Q: The target is ParE, a plasmid stabilization system protein from unclassified Parabacteroides, possibly just one domain of it: MARRIVWTQNANLTLKDTLLYFRKRNGNNKYSRQLYDKFNEILLLVAQSPTIGGQTEIDNVRYIIPHPDYMIFYQYDTRKITVLTLWDCRQDPNRLKTKNS

The starting binder is a nanobody: QVQLVESGGGLVQAGGSLRLSCAVSGRDFFILAMGWFRQAPGKEREFVATIIWPIGRALYADSVKGRFTISRDTAKNMVFLQMNSLKIEDTALYYCAVGSGRSGRSLREEEFYDYWGQGTQVTVSS

Predicted complex (target, then binder):
């Protein structure tokens, strides 16, 4: 069986805030739905193959970049993927480089 | 609940050094970034330095680059600020902060951070 996907309370709140922001900004749910579908699509791949994400310095914590503006940090075991946070990176574009520019 | 406890503040002569420490405790909180802000009397609280916790990448305010170094101990859930070549202008109440990620906010902004310490005073004398 594929691993189930679990969102922490904080990650869920961040997701809801993100989707609500775009609903309010755009006056409709179109982009919010597309964004959510993109996140879920990639998390389903991670649930099958958790090591496709980038490594971190914390054991069993990895990241994916489901969209140029977002990072998802997740933890995994044999039964589940736990989404630890959804991070909106638009204000910090050089987050993965060795130096800030 | 998440709690942050700062230590290491004090009085130091200009040109001297201090090392600040901050420990975070509590459960069910993913640390995305942990860092330092400061507030001088009569001024707004300003960004000093932060570290992206899972990957170890540090960010600094321009005013402290080359003088301050942020580091972390992931086993102890601690962050440190080594402050060298201290100036009178560095006198402030220094706050530790931790955040798990916020939509639309930079790591350099107060609004990114979810929990804050009480602050530790750093006073630089001539």
């Amino acid at each position: 069986m594929a691993r189930r996907i679990v969102w922490t309370q904080n990650a869920n709140l961040t997701l809801k805030d993100t989707l609500l922001y775009f609903r309010k900004r755009n006056g409709n749910n179109k982009y919010s739905r597309q964004l959510y579908d993109k996140f879920n699509e990639i998390l389903l791949l991670v649930a099958q193959s958790p090591t496709i994400g980038g490594q971190t310095e914390i054991d069993n914590v990895r990241y994916i970049i489901p969209h140029p503006d977002y990072m998802i940090f997740y933890q995994y075991d044999t039964r589940k993927i736990t989404v630890l946070t959804l991070w909106d990176c638009r204000q910090d574009p050089n987050r993965l480089k060795t130096k800030n520019s | 609940q998440v709690q942050l406890v700062e230590s290491g503040g004090g009085l130091v002569q200009a040109g001297g050094s201090l090392r600040l420490s901050c420990a975070v405790s509590g459960r069910d909180f993913f640390i995305l970034a942990m860092g330092w802000f400061r507030q001088a009397p009569g001024k707004e609280r300003e960004f000093v330095a932060t570290i992206i916790w899972p990957i170890g990448r540090a960010l600094y305010a321009d005013s402290v680059k080359g003088r301050f170094t942020i580091s972390r101990d992931t086993a102890k859930n601690m962050v440190f600020l080594q402050m060298n070549s201290l100036k009178i202008e560095d006198t402030a109440l220094y706050y530790c902060a931790v955040g798990s990620g916020r939509s639309g906010r930079s790591l350099r902004e107060e609004e990114f951070y979810d929990y804050w310490g009480q602050g530790t005073q750093v006073t630089v004398s001539s």

Where do they meet?

A: The binder's Phe30 and Leu32 (CDR1), Ile52 and Pro54 (CDR2), and Leu107 and Phe112 (CDR3) cover a target surface built around strand residues Phe73 and Trp87. Target Glu57 and Asp92, both in loops, supply polar contacts. Numbering is sequential along each chain, not by an antibody scheme. All structures and outcomes here are computed, not measured.

Q: What does Leu32Met do?

A: Predicted binding is much weaker. Methionine still lies against target Phe73 and Trp87, but CDR2 loses contacts with target Asn94, Arg95 and Lys97, while CDR3 gains some with Gln91. Leucine's branched shape may seat the binder better, though the local contacts don't explain so large a drop.

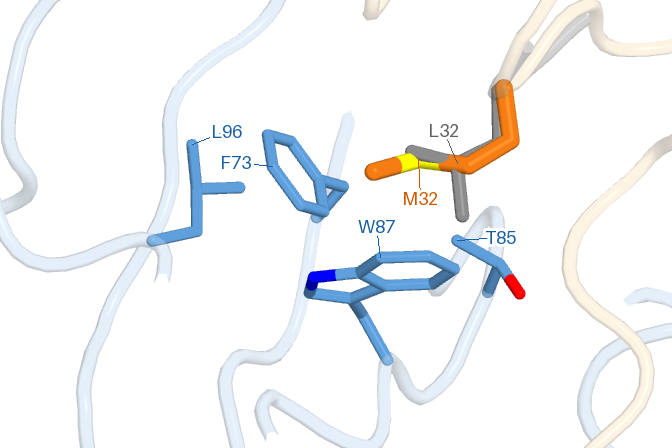
Leu32Met near target Phe73 and Trp87, with the old side chain gray, the new one orange and target residues blue. Only one of the repeated predictions is pictured each time, with dashes for its possible hydrogen bonds; the text follows the consensus of the predictions, so the two can differ.

Q: And Ser100Thr, in CDR3?

A: Computed binding goes up, making this the current lead. Threonine keeps serine's backbone hydrogen bond to target Thr85 and adds backbone and side-chain bonds to Asn10, while binder Arg102 settles against target Leu13. The extra methyl group probably helps orient the hydroxyl.

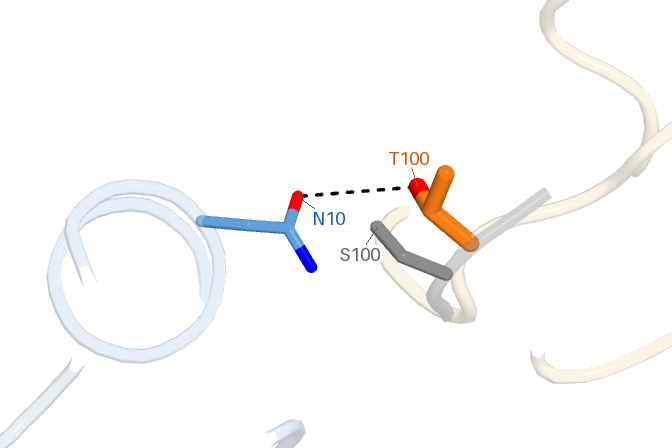
Ser100Thr beside target Asn10.

Q: How does Phe30Tyr + Leu32Tyr compare with that lead?

A: It is expected to hurt badly. The binder adopts a different pose: position 30 leaves target Val61, Phe73, Leu84 and Thr85 for Cys89, and position 32 keeps Phe73 but loses Trp87. Added bulk and hydroxyls may fit this largely nonpolar patch poorly.

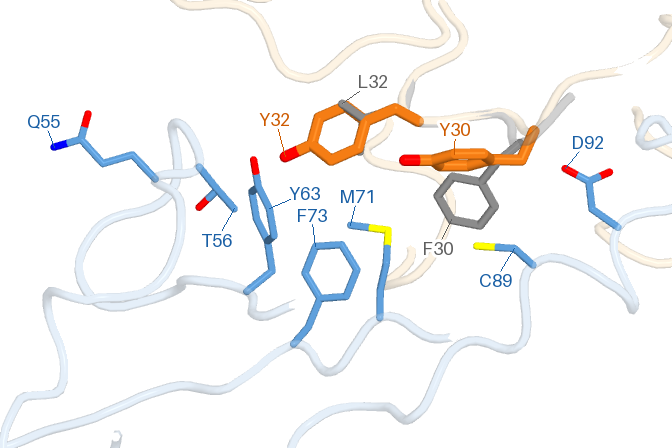
Phe30Tyr + Leu32Tyr near target Phe73 and Cys89, with the old binder overlaid on the new pose.

Q: What about Ser106Glu?

A: Predicted binding is weaker. Glutamate rests on target Gln91 but gives up serine's hydrogen bond to Asp92, whose negative charge plausibly repels it. Binder Leu107 also loses its bond to Asp92, and binder Arg102 its salt bridge to target Asp17.

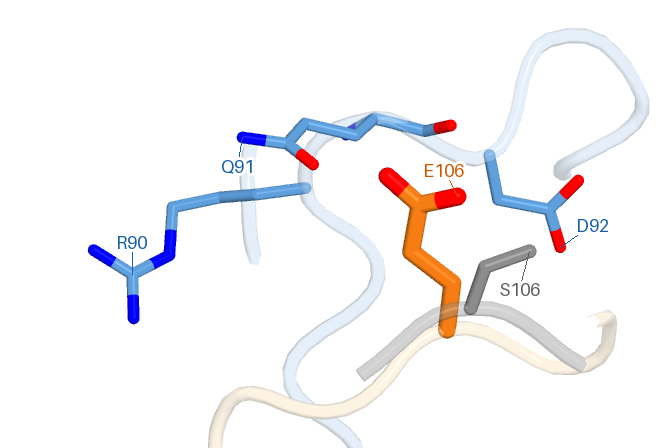
Ser106Glu with target Arg90, Gln91 and Asp92.

Q: Leu32Ile + Ile52Val + Ser106Ile + Leu107Ile?

A: Computed binding falls sharply. Residues 32, 52 and 107 all touch target Trp87, but 106 and 107 no longer hydrogen-bond to Asp92, and binder Thr100 loses its backbone bond to target Asn10. A new salt bridge from binder Arg57 to Asp92 apparently cannot compensate. No single change can be blamed.

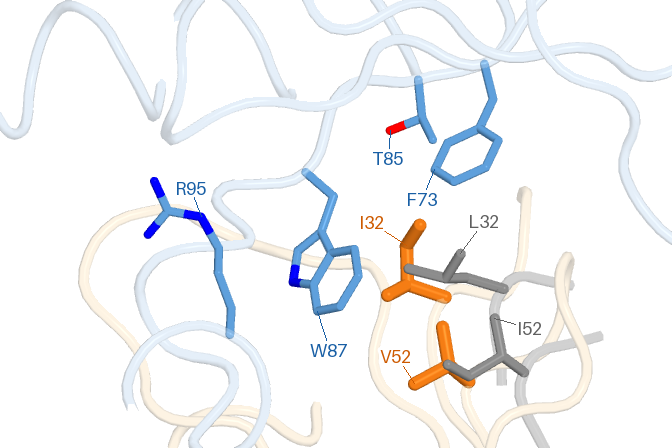
Leu32Ile and Ile52Val near target Phe73, Trp87 and Arg95.

Q: What happens with Leu32Pro + Ile55Tyr?

A: Predicted binding is far weaker, and the binder cannot be placed reliably. In the lead, Leu32 meets target Phe73 and Trp87, and Ile55 meets Thr56 and Leu96. Proline could distort CDR1, or tyrosine could crowd the CDR2 contact.

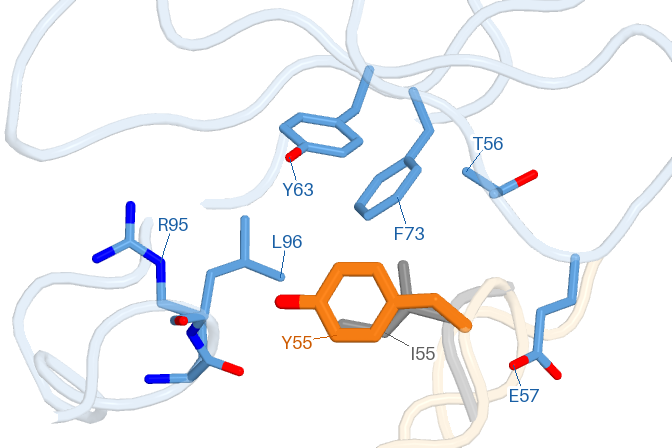
Ile55Tyr near target Thr56 and Leu96, overlaid on the earlier design's pose.

Q: And Ala58Tyr?

A: Computed binding is about the same, so the lead stays. Neither side chain keeps a steady contact with the target. Binder Ile52 gains target Trp87 and binder Ile55 gains Phe73, without evident benefit.

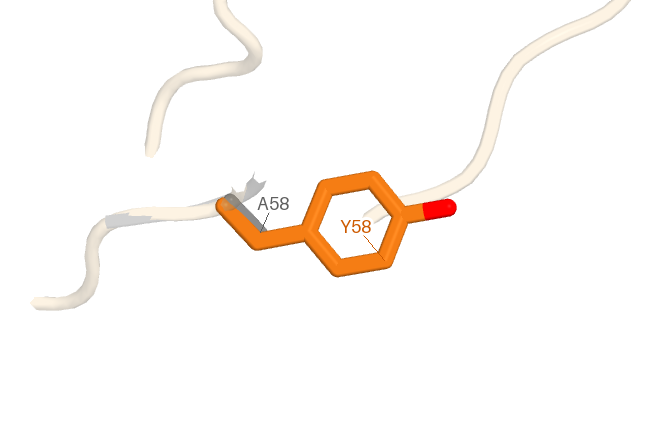
Ala58Tyr, with no target residue close enough to draw.

Q: What does Ile55Ser do?

A: It is expected to hurt. Isoleucine sits against target Thr56 and Leu96, whereas serine only grazes Glu57. A small polar side chain probably leaves that space underfilled.

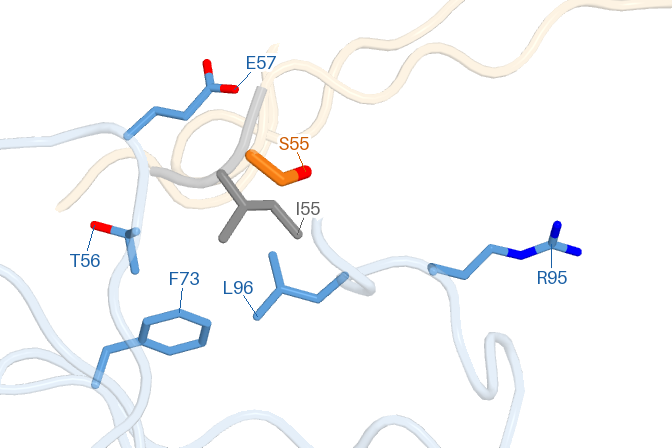
Ile55Ser near target Thr56, Glu57 and Leu96.

Q: How about Gly56Trp + Gly104Ser?

A: Predicted binding is essentially unchanged, and neither change is kept. Both glycines hardly reach the target; tryptophan now leans on its Glu57 and serine on its Asp88. Other contacts appear, but binder Phe30 loses target Val61 and binder Arg57 loses its bond to target Asn94, so gains and losses may cancel.

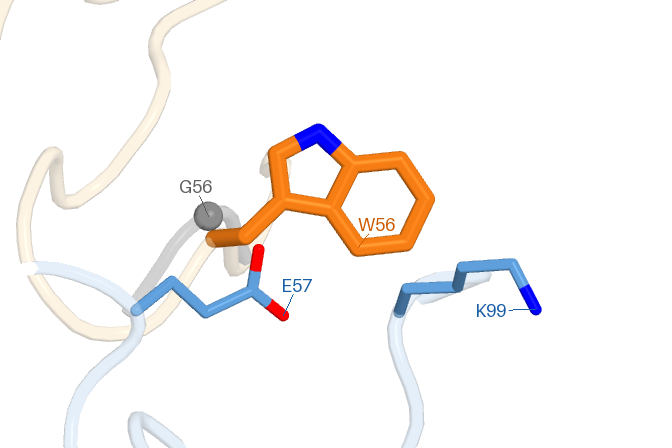
Gly56Trp with target Glu57 and Lys99.

Q: Arg57Ser + Ala58Tyr + Leu59Gln + Leu107Arg?

A: Predicted binding is stronger, and this design becomes the current lead. Arg107 trades leucine's packing and backbone bond for a salt bridge with target Asp92. Gln59 hydrogen-bonds to that aspartate too, where leucine had no steady contact, although binder Ser106 lets go of it. Ser57 bonds to the target backbone at Arg95 and Lys97 instead of Asn94, and Tyr58 reaches target Lys99.

Removing an arginine beside this basic stretch while placing one by an acid makes electrostatic sense, but the credit belongs to the group. Ala58Tyr alone was neutral.

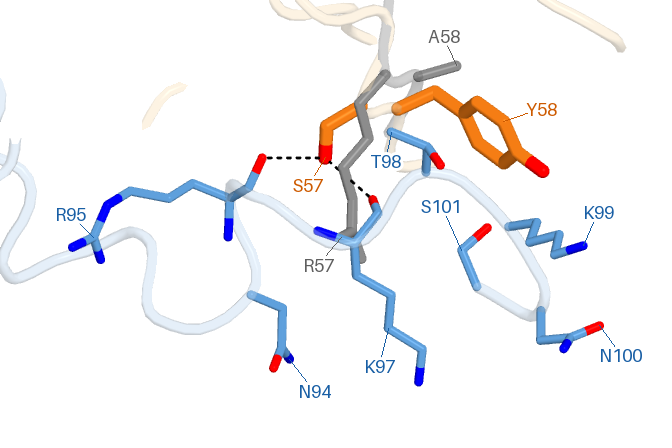
Arg57Ser and Ala58Tyr near target Arg95, Lys97 and Lys99.

Q: From there, what of Phe30Pro + Ile55Phe + Tyr58Phe + Arg102Leu?

A: Computed binding drops steeply, with no dependable pose. Proline removes the ring that lay on target Val61, Phe73, Leu84 and Thr85. Leucine cannot reproduce Arg102's hydrogen bond to target Thr14 or its salt bridge to Asp17. Either loss could matter, as could the two CDR2 changes.

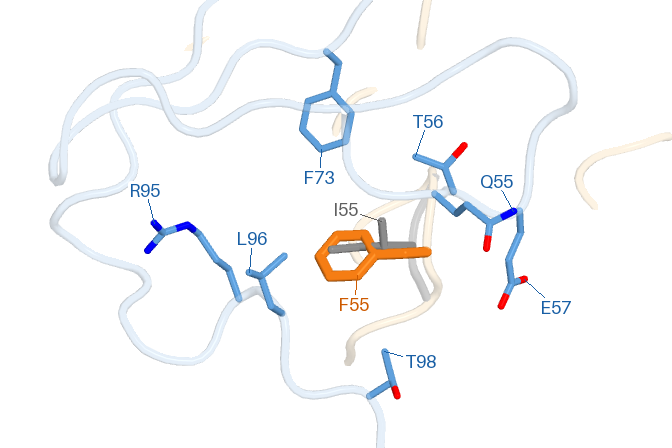
Ile55Phe near target Thr56 and Leu96, overlaid on the earlier design's pose.

Q: And Ile55Ala + Gly101Pro + Ser103Arg + Phe112Gln?

A: This is expected to hurt greatly, and the binder's position is uncertain. The design shrinks Ile55, which touched target Thr56, Tyr63 and Leu96, and removes the Phe112 ring from target Trp87. Binder Gly101 and Ser103 made only light contact, though proline might also strain CDR3.

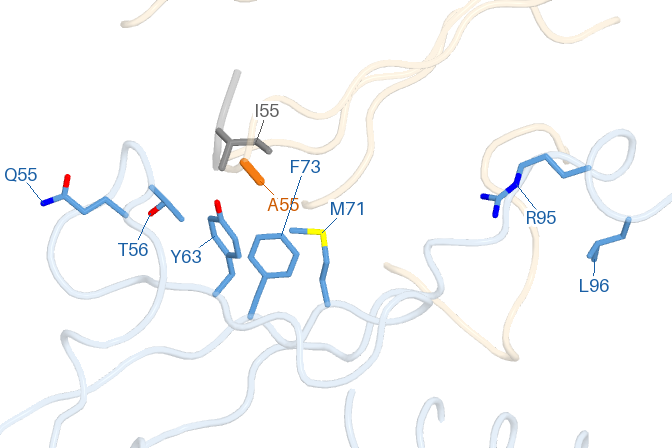
Ile55Ala near target Thr56, Tyr63 and Leu96.

Q: What about Trp53Arg + Gly104Ser?

A: Computed binding goes up, so both changes enter the current lead. Arginine, like tryptophan, only brushes target Ile58, while Ser104 fits against target Asp88. Binder Phe30 gains Ile58 and binder Ile55 gains target Phe73, though binder Ile52 loses target Arg95. The core may be seated more closely. Gly104Ser also appeared in a neutral pair, so neither change can claim the gain alone.

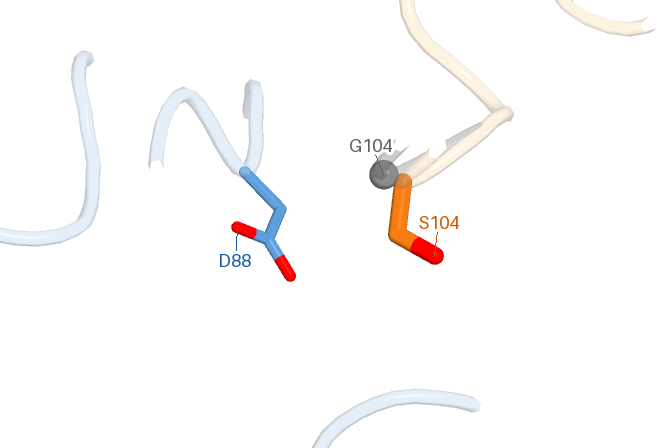
Gly104Ser beside target Asp88.

Q: Phe30Gln + Ile55Trp + Tyr58Asn + Ser104Gln?

A: Predicted binding is much weaker, and no trustworthy pose emerges. Polar glutamine replaces the ring covering target Ile58, Val61, Phe73 and Leu84, and Tyr58 is no longer there to meet target Thr98. Larger residues at 55 and 104 might also crowd the target's Tyr63 and Asp88.

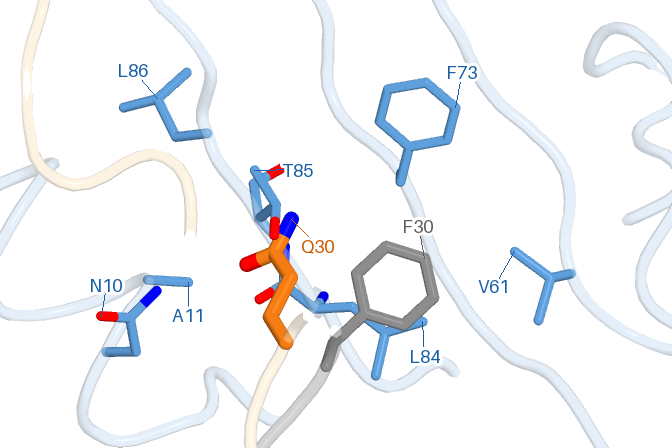
Phe30Gln near target Val61, Phe73 and Leu84, overlaid on the earlier design's pose.

Q: How does Leu32Trp + Pro54Leu fare?

A: Computed binding goes far down, leaving the pose unresolved. Tryptophan may be too large for leucine's place by target Phe73 and Trp87. Pro54 nestles against target Thr56, Ile58 and Phe73, and its rigidity probably supports its backbone hydrogen bond with Glu57.

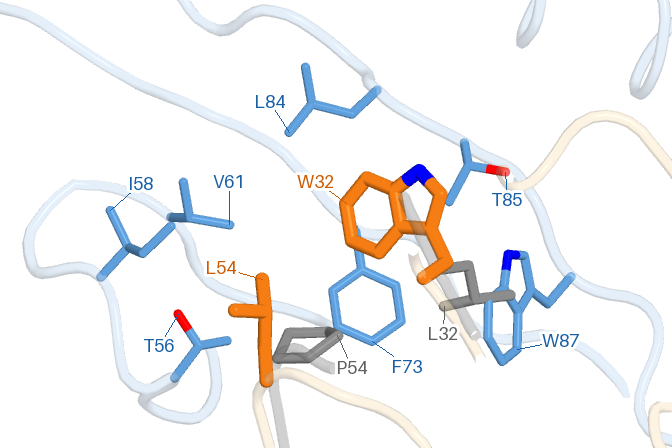
Pro54Leu and Leu32Trp near target Thr56, Phe73 and Trp87.

Q: And Leu32Pro + Phe112Leu?

A: The pair is expected to hurt severely, again without a reliable pose. Both original residues touch target Trp87, so replacing them plausibly loosens the hold on that ring from two sides.

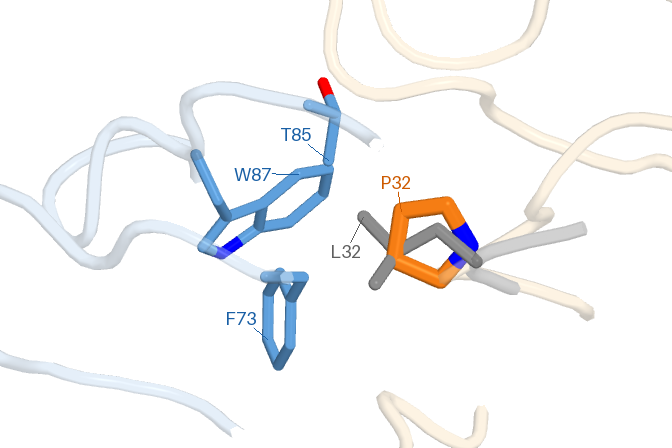
Leu32Pro near target Phe73, Thr85 and Trp87.

Q: Which design is best overall?

A: The one carrying Trp53Arg + Arg57Ser + Ala58Tyr + Leu59Gln + Ser100Thr + Gly104Ser + Leu107Arg. Its predicted binding is much stronger than the starting nanobody's, and its interface is modelled with confidence.

Its sequence is: QVQLVESGGGLVQAGGSLRLSCAVSGRDFFILAMGWFRQAPGKEREFVATIIRPIGSYQYADSVKGRFTISRDTAKNMVFLQMNSLKIEDTALYYCAVGTGRSSRSRREEEFYDYWGQGTQVTVSS

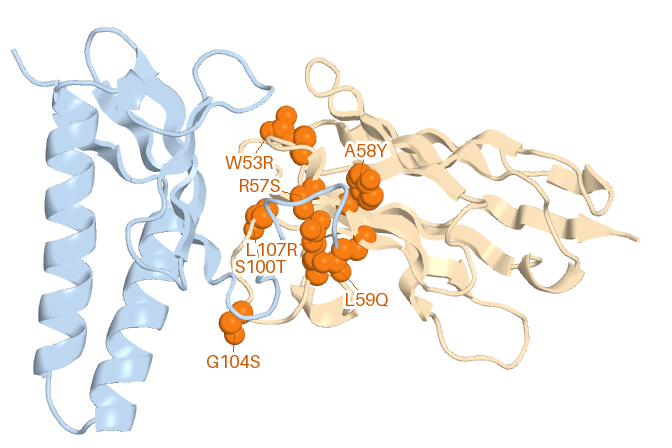
The final complex, with the target pale blue, the binder pale orange and side chains that differ from the start as orange spheres.

Q: What does this target want from a binder?

A: The predictions favor a closely fitted nonpolar core over target Phe73, Trp87 and their neighbors: rings at binder positions 30 and 112, leucine at 32, proline at 54, and isoleucine at 52 and 55. Only 32 and 55 have single changes supporting that preference.

Around the core, they favor matched polar partners: binder Thr100 for target Asn10, Arg102 for Asp17, framework Arg72 for Glu57, and Gln59 with Arg107 for Asp92. Serines at 57 and 104 fit against the target's Arg95 and Asp88.

They argue against a small polar residue at 55, an acid at 106 near target Asp92, and replacing Leu32, where even methionine is predicted to weaken binding greatly.